# Design review: a minibinder for a Eurotiomycetes EthD domain-containing protein

Target sequence: MASHARQPYIRIQWFLKRKEGMSPEHFHAYWAKEHADFALSLPGFKQIAKRYTQYQEKAKVLGLPLIVGSDGQPFDGTAEMLVESVEEYVKHMSQDEIVQAIIKDAANFMGEGAHVMVGYETLQLGEPVPGLPKDNHFRL

Starting binder, 69 residues: MKKYTNEELNEAIVPILRFGKKHPEEFKRLVKEDPEVKQLYEALREHLERHYGIIAFAVLSTFGAVVNS

This is the structural model for those sequences.
Amino acid sequence: MASHARQPYIRIQWFLKRKEGMSPEHFHAYWAKEHADFALSLPGFKQIAKRYTQYQEKAKVLGLPLIVGSDGQPFDGTAEMLVESVEEYVKHMSQDEIVQAIIKDAANFMGEGAHVMVGYETLQLGEPVPGLPKDNHFRL
Amino acid sequence: MKKYTNEELNEAIVPILRFGKKHPEEFKRLVKEDPEVKQLYEALREHLERHYGIIAFAVLSTFGAVVNS
């Protein structure tokens, strides 16, 4: 597999903080189950998100979060989503019903100060993500 | 002197987003020309940036496309 291979998708990465007063265990359980079930139930979500993963910090096993801010306010987890079109993502995820539903669910587990990164992924080692487009039809 | 609570801003996100999408020229004009609308819009953007990373990118991108078009 050649290095420097720009992947034919956009990666959206969220860095999350838990709600104030919420234990790390409760945050990770809600995020991994209730929030994930909620997100997967949103109309059209499974068609837009080609991959959706959560990286969980487990305080009992791993200790400190793997993501730490320079100001001492570490994130409690990170999630990735792979999409084929940022424009379609923005259009879909800005629909009234979806925005309203996400605001309501986020109030159950999210704290302030989340960060979002949006960009391309360059594969330096390993295999491309299975099931995603491998030709250059979307280049046009 | 008017301050917006988090609850008020949460309740305003969808109606303002809907208005901006349905009436983009009027929304752009109000944000530019009406000081009270401008203040609310700026408070709403800051609130979204601070609180709602999951949808903030999509919502703020939509607002930006309308206001800066």
């Amino acid at each position: 597999m050649a290095s420097h291979a720009r992947q034919p998708y956009i990666r959206i990465q969220w860095f999350l903080k838990r709600k104030e007063g919420m234990s790390p265990e409760h945050f990770h359980a809600y995020w991994a189950k209730e929030h994930a079930d909620f997100a997967l139930s949103l109309p059209g979500f499974k068609q837009i998100a080609k991959r959706y993963t959560q990286y969980q910090e487990k305080a009992k096993v791993l200790g400190l979060p793997l993501i730490v801010g320079s100001d001492g306010q570490p994130f409690d987890g990170t999630a990735e989503m792979l999409v084929e079109s940022v424009e379609e993502y923005v259009k879909h995820m800005s629909q009234d019903e979806i925005v309203q539903a996400i605001i309501k669910d986020a109030a159950n587990f999210m704290g302030e100060g989340a960060h979002v990164m949006v960009g391309y992924e360059t594969l330096q080692l390993g295999e491309p993500v299975p099931g995603l487009p491998k030709d250059n039809h979307f280049r046009l | 002197m008017k301050k917006y609570t988090n609850e008020e801003l949460n309740e305003a996100i969808v109606p303002i987003l809907r208005f901006g999408k349905k009436h983009p020229e009027e929304f752009k004009r109000l944000v530019k020309e009406d000081p009270e609308v401008k203040q609310l819009y700026e408070a709403l953007r800051e609130h979204l940036e601070r609180h709602y990373g999951i949808i903030a990118f999509a919502v703020l991108s939509t607002f930006g496309a309308v206001v800066n078009s």

The site on this EthD domain-containing protein is largely hydrophobic. Target helices present Y89, V90, M93, V99, I102 and I103, along with polar S94 and acidic D96. Strand residues such as W14 and a loop carrying M110, E112 and G113 complete the surface. The binder meets it with helix 1, the end of helix 3, helix 4 and the loop joining the last two.

All structures and binding outcomes here are computational predictions, and none has been measured experimentally. Each variant is compared with the template, meaning the best design so far, and a mutation is carried forward only where stated.

## H51K

Binder H51, at the end of helix 3, rests against target E112. With lysine in its place, the modelled interface deteriorates. K51 only grazes the target loop, and binder I54 loses its backbone hydrogen bond to target W14 and its contact with M110. Binder R50 gains a backbone hydrogen bond to target A114, but neither this nor the positive charge appears to replace the fit of the ring.

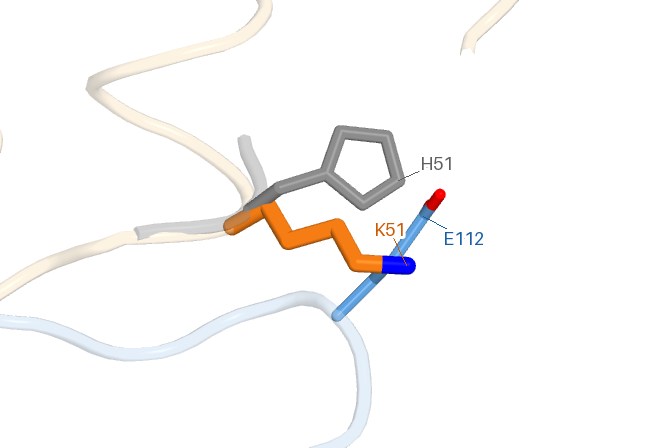
H51K beside target E112, with the old side chain in gray, the new one in orange and target residues in blue. These views use one predicted model apiece and draw its polar contacts as dashes; the text counts only contacts that most of the models share.

## I54F

In the binder loop, I54 touches target I102 and M110 while its backbone hydrogen-bonds to W14. Phenylalanine leaves the modelled interface essentially unchanged, and the template keeps isoleucine. F54 lies against target W14, H35 and I102, with its backbone bonding to Y89 instead. The new contacts seem to balance those given up.

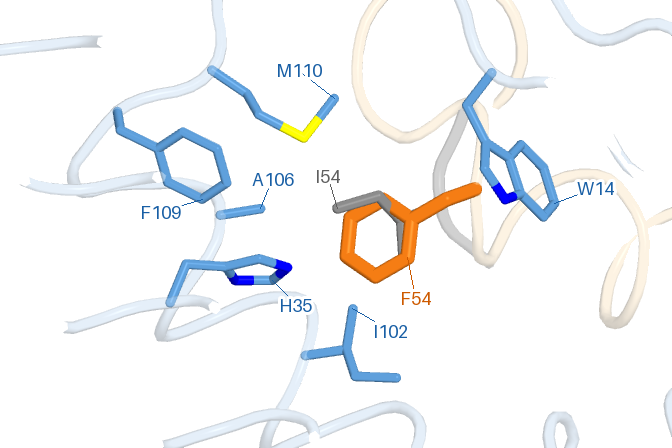
I54F among target W14, H35, I102 and M110.

## S61V

Binder S61 in helix 4 sits against target V90. The modelled interface deteriorates when it becomes valine. V61 still touches V90, but binder R50 and I54 lose contacts, including the I54 hydrogen bond to target W14. A branched side chain may nudge the helix and disturb the preceding loop.

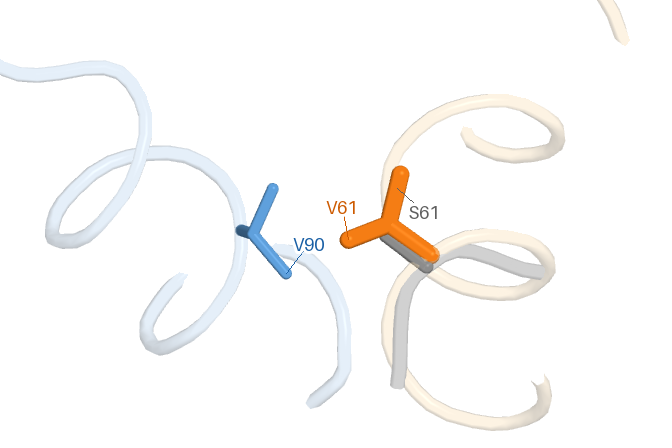
S61V next to target V90.

## I55S

This mutation puts serine in place of binder I55, which contacts target V99 and I102 from helix 4. The modelled interface deteriorates. S55 keeps I102 but no longer reaches V99, and a small polar group is probably a poor cover for this hydrophobic patch.

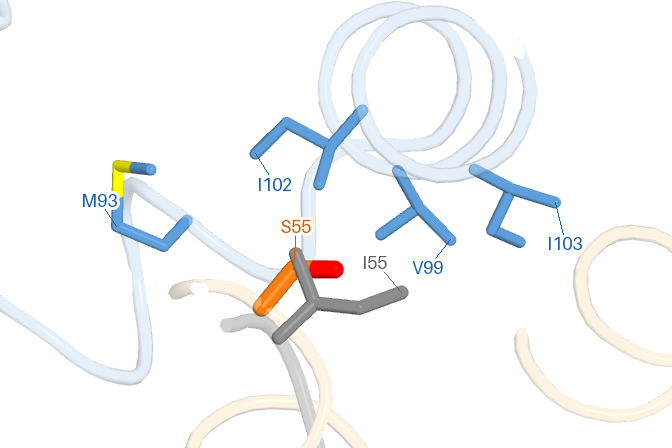
I55S with target M93, V99, I102 and I103.

## R18L

From helix 1, binder R18 lies against target D96 and forms a salt bridge with it. Substituting leucine makes the modelled interface deteriorate. L18 touches D96 without pairing its charge, and binder K21 also loses its bridge to D96, though it gains a hydrogen bond to target S94. The unpaired carboxylate is the likely cost.

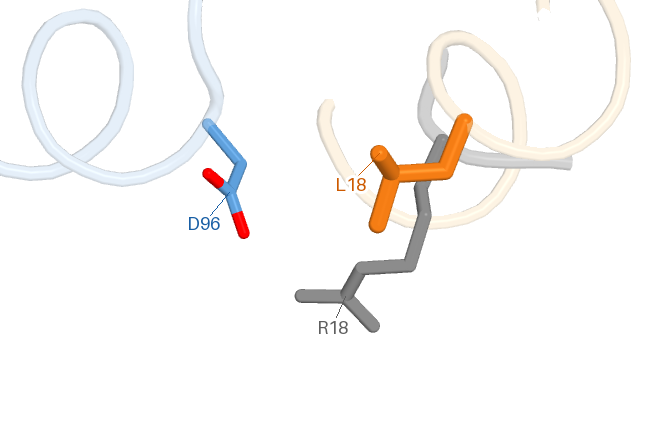
R18L beside target D96.

## A58W

Binder A58, a small helix 4 residue facing target M93, becomes tryptophan. In this variant the modelled interface deteriorates. The indole reaches target Y89, M93 and I102, but binder I54 leaves I102, and both G53 and I54 lose their backbone hydrogen bonds to target W14. The added bulk seems to displace the binder loop.

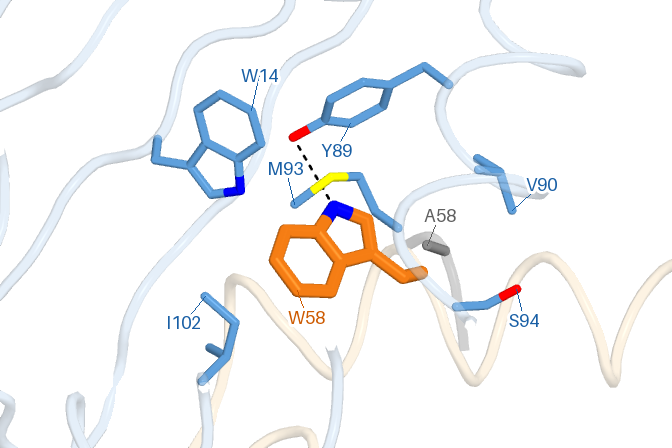
A58W among target W14, Y89, M93 and I102.

## R50M

Binder R50 in helix 3 contacts target E112 and makes a backbone-to-backbone hydrogen bond with G113. On mutation to methionine, the modelled interface deteriorates. M50 retains those contacts, yet hydrogen bonds from binder I54 to target W14 and from binder T62 to target S94 disappear. Removing a positive charge near acidic E112 may contribute.

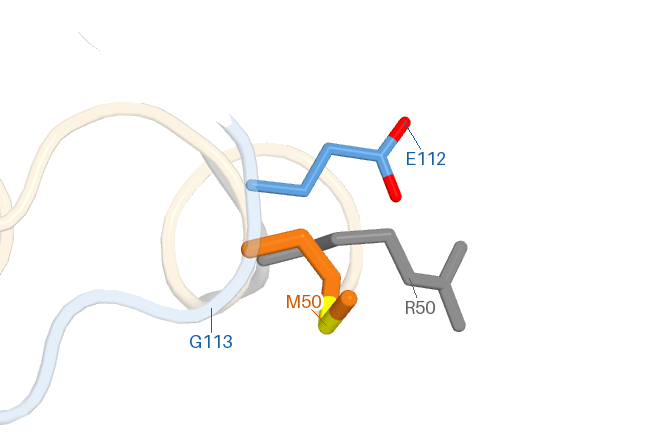
R50M with target E112 and G113.

## E49I

Isoleucine replaces binder E49, a helix 3 residue that only brushes target A114. The modelled interface deteriorates. I49 is just as peripheral, but binder I54 trades its hydrogen bond to target W14 for simple packing and loses I102 and M110. The effect looks indirect, perhaps from a branched residue altering the end of the helix.

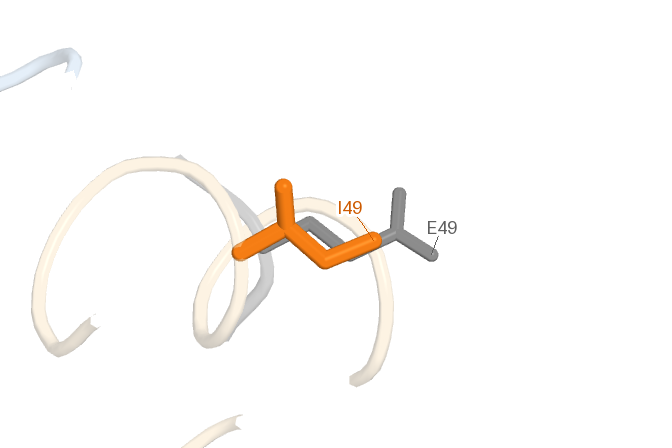
E49I, with no target residue near enough to be drawn.

## N10D

Binder N10 in helix 1 has no consistent contact with the target. With aspartate there, the modelled interface improves, and N10D enters the template. D10 has no consistent partner in this variant either, so the contacts do not explain the gain.

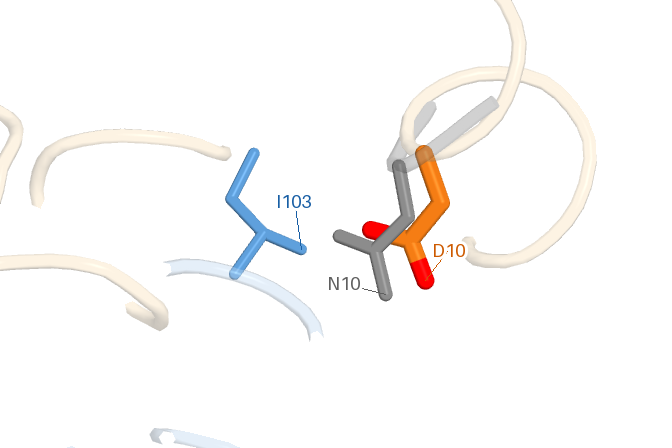
N10D with target I103.

## Y52F

Binder Y52 lies in the loop, against target I103. When phenylalanine removes its hydroxyl, the modelled interface deteriorates. F52 still touches I103 and no other contact changes, leaving only the suggestion that a polar group is useful here.

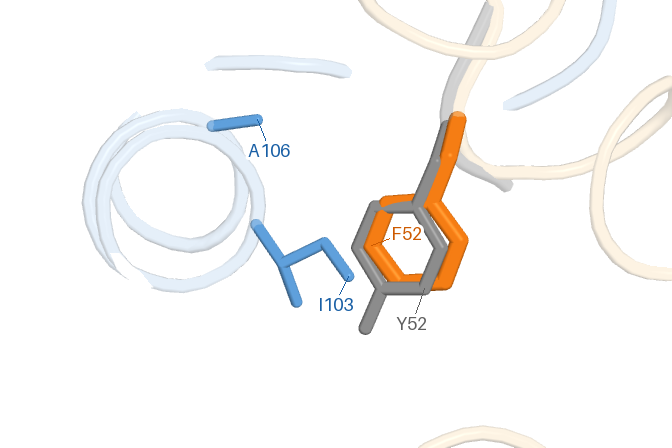
Y52F near target I103 and A106.

## Y52Q

The same binder tyrosine, resting on target I103, now becomes glutamine. The modelled interface improves, and Y52Q joins N10D in the template. Q52 keeps the I103 contact, and binder D10 now settles against I103 too. Together with Y52F, this suggests that the ring is dispensable and that a polar, flexible side chain suits the position.

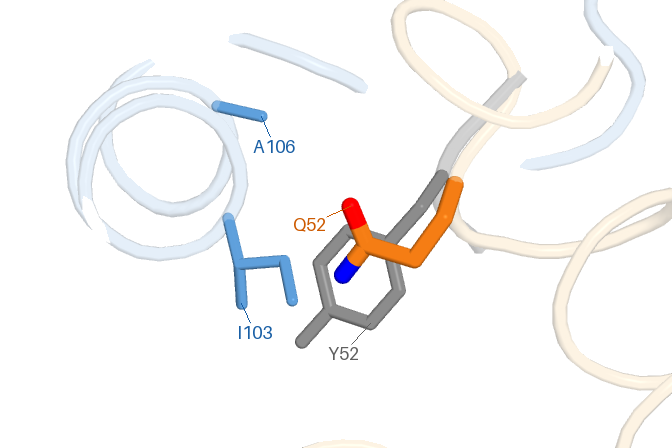
Y52Q near target I103 and A106.

## G53F

Binder loop residue G53 hydrogen-bonds to target W14 through its backbone. Introducing phenylalanine makes the modelled interface deteriorate sharply. F53 keeps that bond and adds packing with target W14, L16, M110, A114 and V116, while binder V59 loses target V99. Despite the added contacts, the loop may need the small size or backbone freedom of glycine.

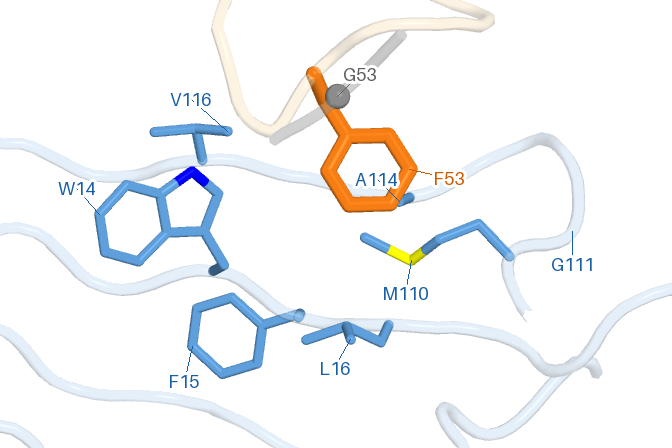
G53F among target W14, L16, M110, A114 and V116.

## I13Y

In helix 1, binder I13 meets target I103. The modelled interface deteriorates markedly with tyrosine here. Y13 touches target V99 as well as I103, but binder D10 loses I103 and binder K21 loses its salt bridge to target D96. The larger ring plausibly shifts how helix 1 sits.

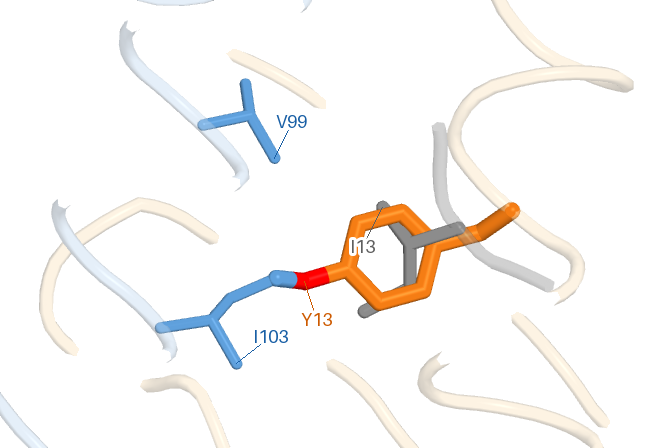
I13Y with target V99 and I103.

## V14H

Histidine replaces binder V14, which nestles among target D96, V99 and Q100. The result is a large deterioration of the modelled interface. H14 retains D96 and Q100 but loses V99, and the salt bridge from binder K21 breaks. A bigger, more polar ring probably fits poorly where valine meets a hydrophobic partner.

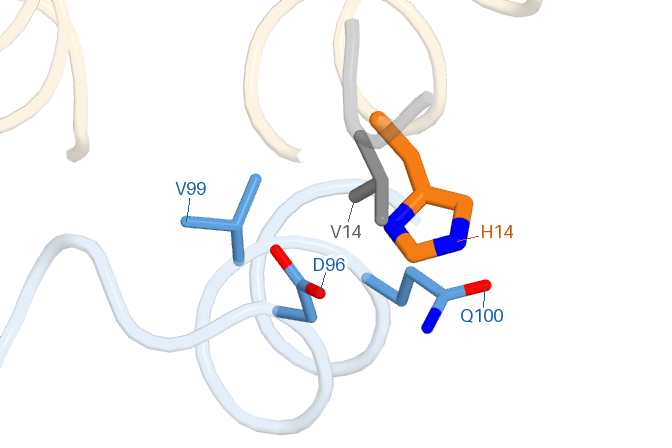
V14H among target D96, V99 and Q100.

## T62V

Binder T62 in helix 4 hydrogen-bonds to target S94. With valine, similar in shape but lacking the hydroxyl, the modelled interface holds about level, and the template keeps threonine. V62 only skims target V90 and S94, so the hydrogen bond appears dispensable.

Binder K21 also loses its salt bridge, and binder I54 loses a contact with target F109 that the current template has. The same losses accompany I13Y and V14H, so they are unlikely to explain those outcomes alone.

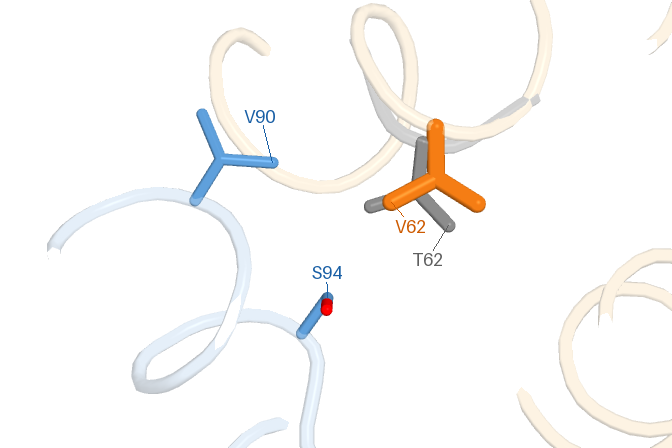
T62V near target V90 and S94.

## I54Y

In the current template, binder I54 touches target I102, F109 and M110, with its backbone bonded to W14. Changing it to tyrosine causes the modelled interface to deteriorate. Y54 loses F109, keeps the other contacts, and both touches and hydrogen-bonds to target H35. Since phenylalanine is tolerated, albeit on an earlier template, the cost may lie in fitting a hydroxyl into a mostly hydrophobic pocket.

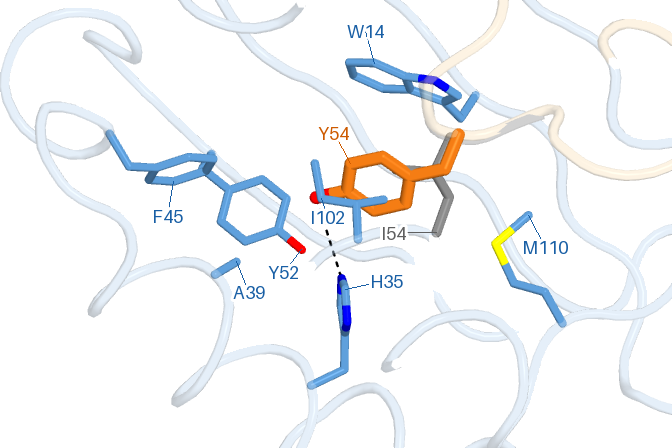
I54Y among target W14, H35, I102 and M110.

## R18L with N10D and Y52Q

Binder R18 still forms its salt bridge with target D96, and leucine is now tried on the updated template. The modelled interface deteriorates severely. L18 merely touches D96, while binder I54 loses target F109 and binder V59 loses target V99. Both R18L variants point to a need for positive charge here.

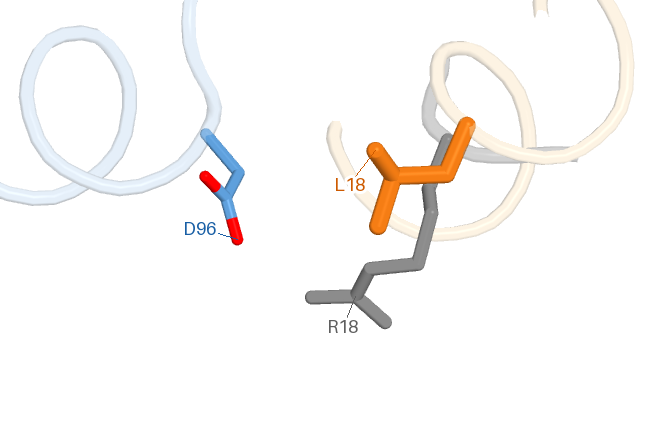
R18L next to target D96.

## V59R

Binder V59 in helix 4 makes a hydrophobic contact with target V99. With arginine, the modelled interface deteriorates greatly. The binder cannot be placed reliably on the target, so there are no new contacts to interpret. A long, charged side chain is presumably hard to accommodate between these helices.

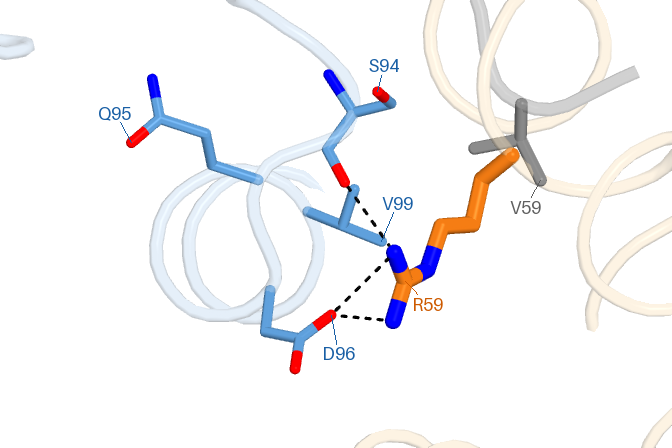
V59R with target S94, Q95, D96 and V99.

## N10D and Y52Q together

The best design carries N10D and Y52Q. Its modelled interface improves greatly on that of the starting binder and is predicted with confidence.

Final binder: MKKYTNEELDEAIVPILRFGKKHPEEFKRLVKEDPEVKQLYEALREHLERHQGIIAFAVLSTFGAVVNS

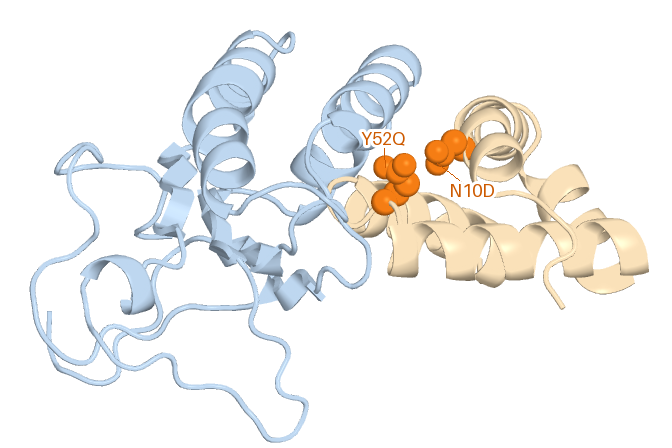
The final complex, with the target in pale blue, the binder in pale orange and the side chains changed by N10D and Y52Q as orange spheres.

## What this target wants from a binder

The predictions favor compact hydrophobic side chains against the target helices. Binder I13, V14, I55 and V59 cover the patch formed by target V99, I102 and I103, while small residues at binder positions 58 and 61 face target M93 and V90. Binder F57 contacts target V86, Y89, V90 and V118, although no variant tests it.

In the binder loop, the favored pattern is glutamine at 52, glycine at 53 and isoleucine or phenylalanine at 54. The backbone hydrogen bond from binder I54 to target W14 is lost in several poorer variants and is worth watching, though I54F suggests it can be replaced.

Around this core, the predictions favor binder R18 paired with target D96, and binder R50 and H51 beside target E112. Binder D10 and E49 are preferred to the alternatives tried, for less evident reasons, and position 62 accepts threonine or valine.

The changes to avoid are added bulk at binder positions 13, 14, 53, 58 and 61, polar or charged replacements at 55 and 59, and hydrophobic replacements for the charged residues at 18, 49 and 50. A side chain that touches more of this target does not necessarily give better predicted binding.